How can a small helical protein grip a surface where charged side chains alternate with exposed backbone and a few nonpolar patches? Polar groups give up water when buried, so they need suitable partners in return. That is the problem on this Bacillota HAD hydrolase (family IA, variant 1), approached with an 87-residue minibinder. All structures and binding outcomes here are computed, and none has been checked by experiment.

Target: MYRYAFFDLDGTLTDSSEGIINSIKYALEKKGYPIPDETELLKFIGPPLADSFAGYLNLPKDQAQDMVDTYREYFAVKGLFENRVYDGAESMLAKLNRAGVELVLATSKPEKFARQILEHFELDKYFEHVVGATLDGKLGRKSDIIKKALKDLEIKDHQQVIMIGDREYDISGANDSRLDSIGVLYGFGRREELSQAGATQIAESTEEVVKYVLGQDAN

Starting binder: SLTDEELVLAPHAIMKQIRKLAASGNPTIKRLFEQFRRIMDRLRAADSAQLEQMFRQGMELLRRAEAAARAAGIPVGKSKQLAKVRQ

Each trial changes binder residues in the parent, the best design so far.

## Trial 1: R44I

Binder R44, in helix 2, rests against target M1 and A99, and its backbone hydrogen-bonds to target R98. Could R44I give the binder a tighter hold?

Prediction: No, a looser hold. No reliable pose emerges. Short, branched isoleucine probably cannot match arginine's reach.

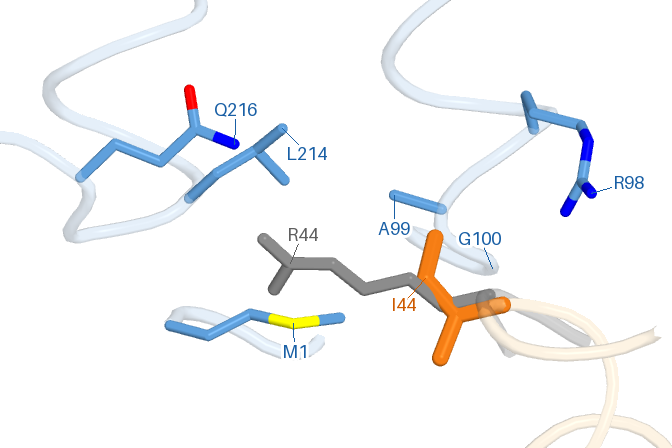
R44I overlaid on the parent's pose near target M1, R98 and A99, with the old side chain gray, the new one orange and target residues blue. Dashes in these pictures mark polar contacts in a single prediction; the discussion ignores those that don't recur across predictions.

## Trial 2: M15N

Binder M15, in helix 1, lies against target E102. What verdict would you give M15N?

Prediction: Very favourable; binding goes up sharply. N15 hydrogen-bonds to target E102 and E128. Its amide likely satisfies carboxylates that methionine could only cover. This becomes the parent.

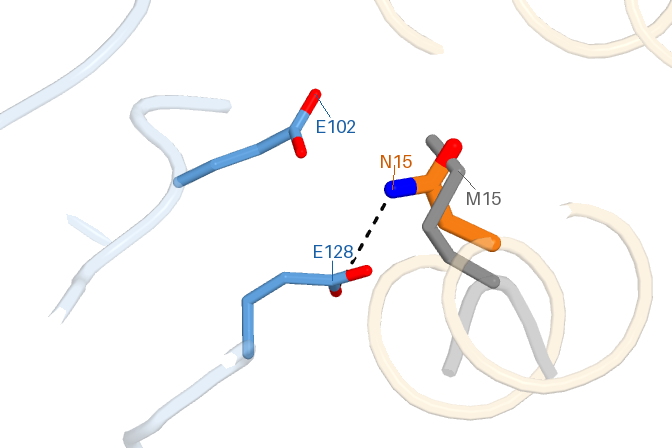
M15N beside target E102 and E128.

## Trial 3: N15H, R37Y, M40V

Binder N15 bonds to target E102 and E128. In helix 2, R37 touches the like-charged target R3, and M40 meets target G100. Would you expect N15H, R37Y and M40V to destabilise the complex?

Prediction: Yes, it is likely much destabilised. The binder's placement becomes uncertain. Losing the asparagine's bonds may contribute, but no change is tested alone.

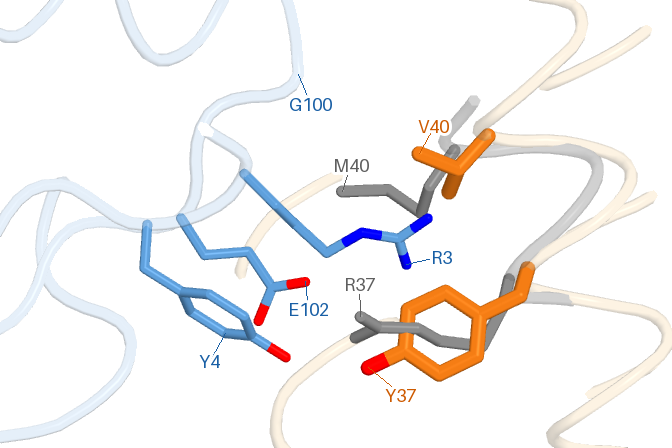
R37Y and M40V overlaid on the parent's pose near target R3, Y4, G100 and E102.

## Trial 4: L9F, L43Y, R44F

Binder L9 touches target K125 and Y126, while L43 contacts target R98 and G100. In this parent, R44 covers target M1 and A99 and bonds to the target's L214 backbone. Are L9F, L43Y and R44F together an upgrade or a downgrade?

Prediction: A large downgrade. No convincing complex forms. Three aromatic rings may crowd the interface, and phenylalanine cannot donate arginine's hydrogen bond.

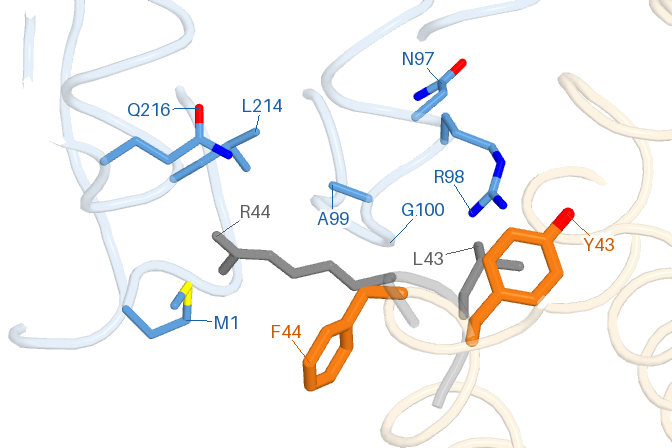
R44F and L43Y overlaid on the parent's pose near target M1, R98, G100 and L214.

## Trial 5: D41L, L43I, Q81R

Binder D41 forms a salt bridge with target R3, L43 sits against target R98 and G100, and Q81 in helix 4 grazes target K125. Are D41L, L43I and Q81R a gain or a loss for binding?

Prediction: Seemingly a heavy loss. The binder docks differently, with L41 on target P34, I43 on target L57 and N58, and R81 brushing target Q63. Removing the salt bridge may help dislodge it.

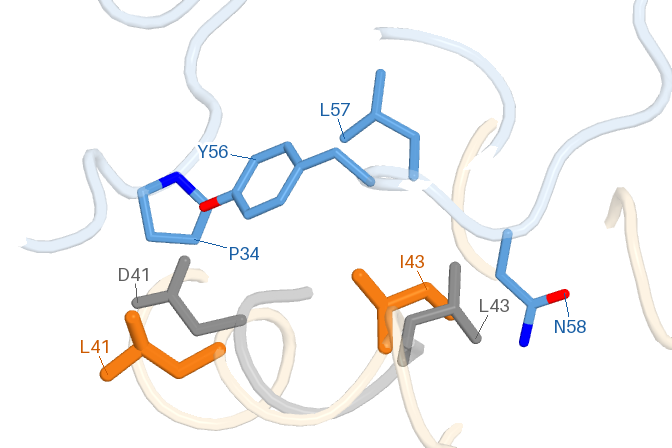
L43I and D41L near target P34, L57 and N58, with the parent overlaid on the new pose.

## Trial 6: K16H, R37H, Q81E

Binder K16 leans on target E128, R37 on target R3, and Q81 lightly on target K125. Is a colleague right that K16H, R37H and Q81E weaken binding?

Prediction: Yes, considerably. H16 hydrogen-bonds to target E128 and H37 still touches target R3, but E81 makes no lasting contact. Binder R44 also loses target M1 and L214, which may outweigh the new bond.

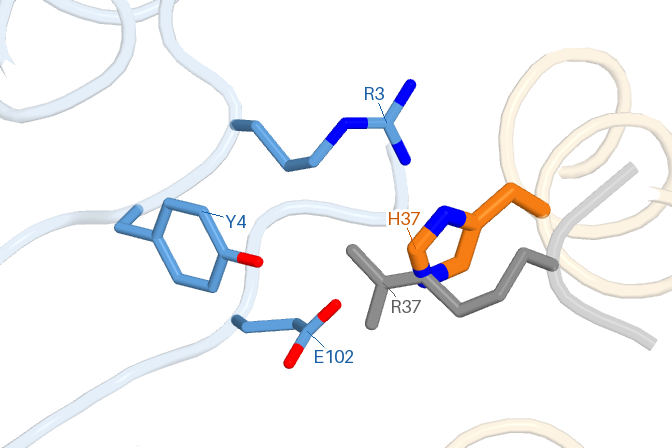
R37H beside target R3, Y4 and E102.

## Trial 7: R19F, Q81P

Binder R19, in helix 1, forms salt bridges with target E102 and E128 and bonds to the target's L153 backbone. Q81 skims target K125. Could R19F with Q81P tighten the hold?

Prediction: No, it loosens. F19 lies against target D152 and L153, P81 has no stable partner, and binder H12 gains a bond to target E128. That probably cannot repay the lost salt bridges, and proline may also strain helix 4.

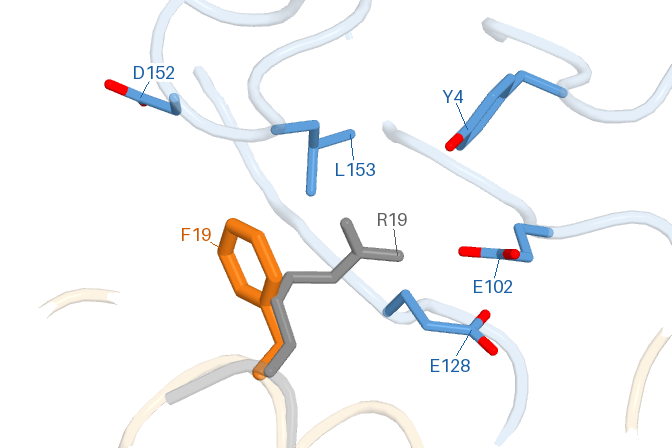
R19F among target E102, E128, D152 and L153.

## Trial 8: K16R, L43E, L51N

Binder K16 touches target E128, L43 contacts target R98 and G100, and L51 in helix 3 just reaches target R98. What is your verdict on K16R, L43E and L51N?

Prediction: Very unfavourable; binding drops steeply. No dependable pose is found. Making both leucines polar may disrupt packing at the interface or within the binder.

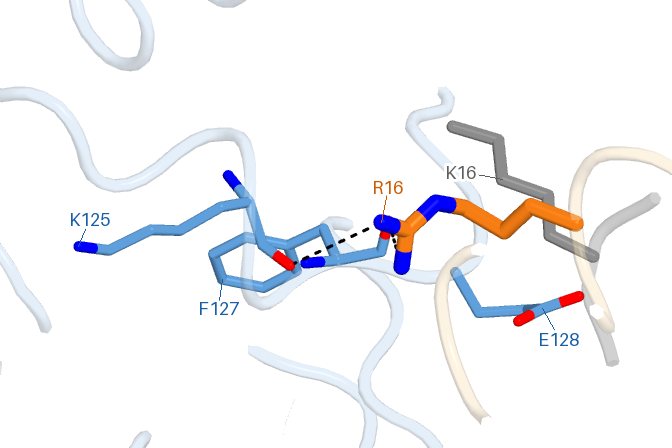
K16R near target K125, F127 and E128.

## Trial 9: H12Y, R44E

Binder H12 bonds to the target's N97 backbone and lies over target G100. R44 spans target M1, A99 and L214. Would H12Y with R44E destabilise the complex?

Prediction: Yes, probably severely. The docking is unresolved. Glutamate cannot donate a bond to a backbone carbonyl, and tyrosine may be too long for histidine's place.

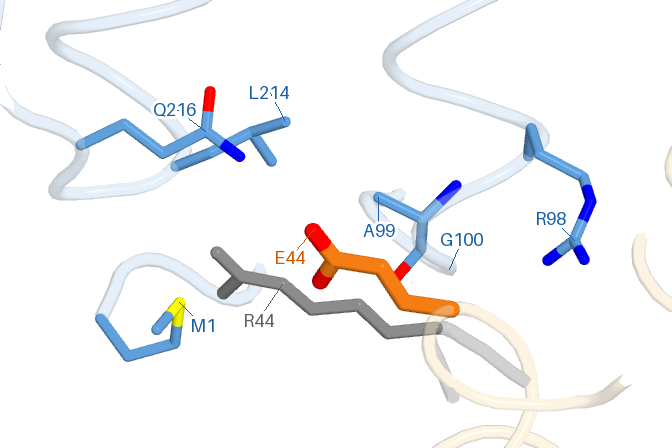
R44E overlaid on the parent's pose near target M1, A99 and L214.

## Trial 10: L43S, R44W

Binder L43 and R44 together cover target R98 to G100, with R44 also reaching target M1 and L214. Is L43S with R44W an upgrade or a downgrade?

Prediction: A major downgrade. The model settles on no clear arrangement. Serine likely leaves a gap, while rigid tryptophan may not follow arginine's path.

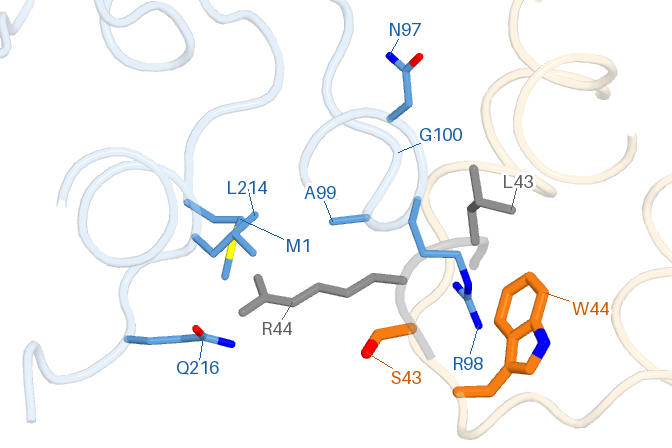
R44W and L43S overlaid on the parent's pose near target R98, A99, G100 and L214.

## Trial 11: T3S, R37Q

Binder T3, in a loop, has no regular target contact, while R37 puts a positive charge beside target R3. Would you call T3S with R37Q a gain or a loss?

Prediction: Seemingly a gain. Q37 hydrogen-bonds to target R3 and S3 stays uninvolved, though binder D41 loses its salt bridge. Exchanging repulsion for a hydrogen bond plausibly helps, but neither change is isolated. Both are kept.

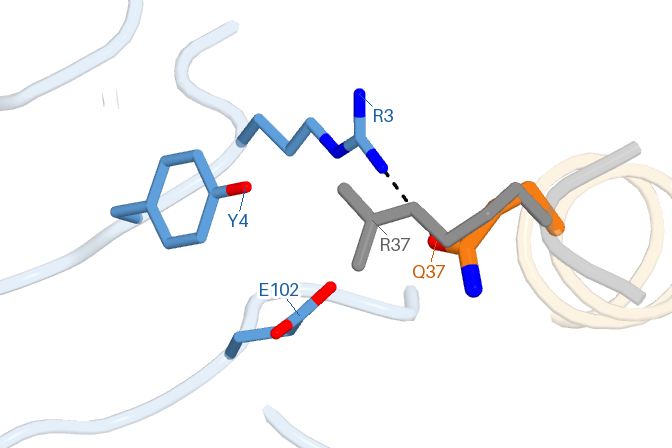
R37Q beside target R3, Y4 and E102.

## Trial 12: K30R, F36H, Q53E

Binder K30 and F36 in helix 2, and Q53 in helix 3, have no persistent target partners. Is it true that K30R, F36H and Q53E make binding poorer?

Prediction: No, it is stronger. R30 forms a salt bridge with target E154, perhaps through arginine's broader reach, while H36 and E53 remain unengaged. Binder K16 gains a bond to the target's F127 backbone, Q37 bonds to target E102, and D41 regains target R3. All three changes carry forward.

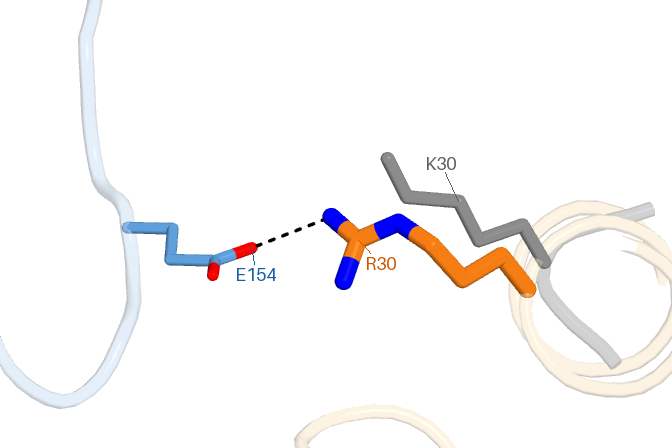
K30R beside target E154.

## Trial 13: P11L, A45S

Neither binder P11, in helix 1, nor A45, in helix 2, touches the target consistently. Could P11L with A45S give a tighter hold?

Prediction: Yes, a tighter hold. Neither new residue engages the target. Binder L9 gains contact with target K125 and R44 with target L214, while binder E5 loses a salt bridge to target K125. The contacts leave the gain unclear, though removing proline may steady helix 1. This becomes the parent.

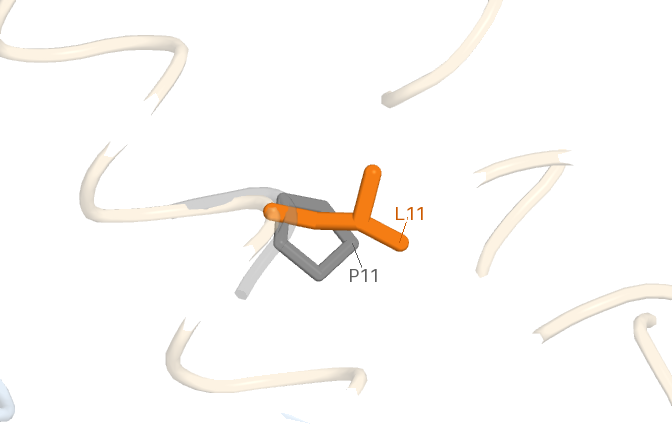
P11L, with no target residue close enough to draw.

## Trial 14: R44Y

Binder R44 lies along target M1, A99 and L214, bonding to the L214 backbone. What verdict does R44Y deserve?

Prediction: Strongly unfavourable; binding falls. Y44 keeps target M1 and A99 but loses L214, and binder K16 loses its bond to target F127. Packing alone seems insufficient: this position apparently needs arginine's long, flexible chain and hydrogen-donating tip.

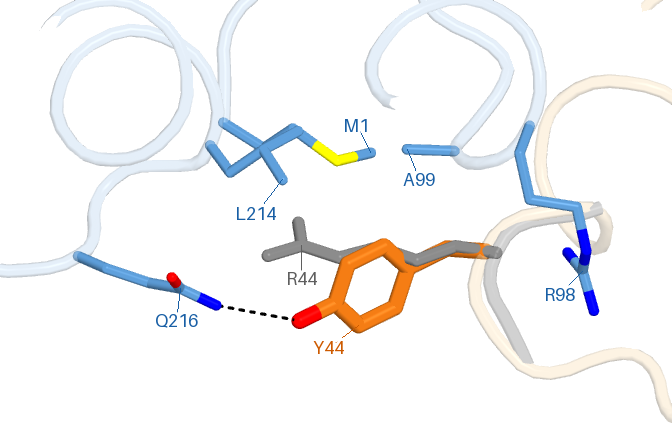
R44Y near target M1, A99 and L214.

## Trial 15: H12I, R30K

Binder H12 bonds to the target's N97 backbone and touches target G100, while R30 pairs with target E154. Would you expect H12I with R30K to destabilise the complex?

Prediction: Yes, it is likely destabilised. I12 merely touches target N97, and K30 lets go of target E154. Binder N15, R19 and L43 also lose interactions with target E102, L153 and R98, respectively. Either change could be responsible, since each removes a polar link.

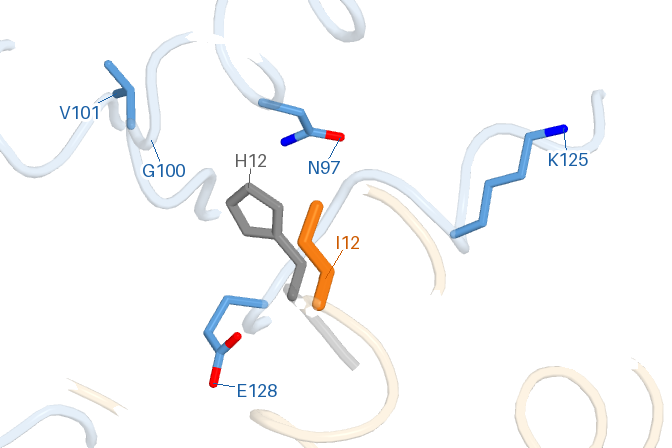
H12I near target N97, G100 and E128.

## What this target wants

The best design comes from trial 13 and carries T3S, P11L, M15N, K30R, F36H, R37Q, A45S and Q53E. Its modelled interface is confident, and it is predicted to bind far better than the start.

Final binder: SLSDEELVLALHAINKQIRKLAASGNPTIRRLFEQHQRIMDRLRSADSAQLEEMFRQGMELLRRAEAAARAAGIPVGKSKQLAKVRQ

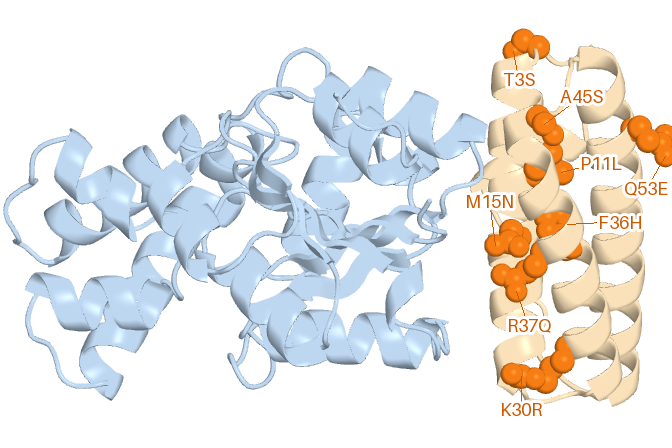
The final complex, with the target pale blue, the binder pale orange and side chains that differ from the start as orange spheres.

The predictions favour hydrogen-bond donors and positive charges facing the target's acids: binder N15 and R19 at target E102 and E128, R30 at E154, and K80 at E119. Beside target R3, they favour acidic binder D41 and, less certainly, neutral Q37, which has no steady contact in the final model.

They also favour bonds to the target's backbone, from binder H12 to N97, K16 to F127, R19 to L153, R44 to L214 and Q81 to K125. Aliphatic binder V8, L9 and L43 supply packing around target N97, R98, G100, K125 and Y126, while the backbones of binder L43 and A46 hold target R98.

The evidence is clearest for N15 and R44, the positions changed alone. The predictions argue against replacing binder R44 and, from combined changes only, against altering L43 or trading the polar links of H12, R19 and D41 for nonpolar bulk.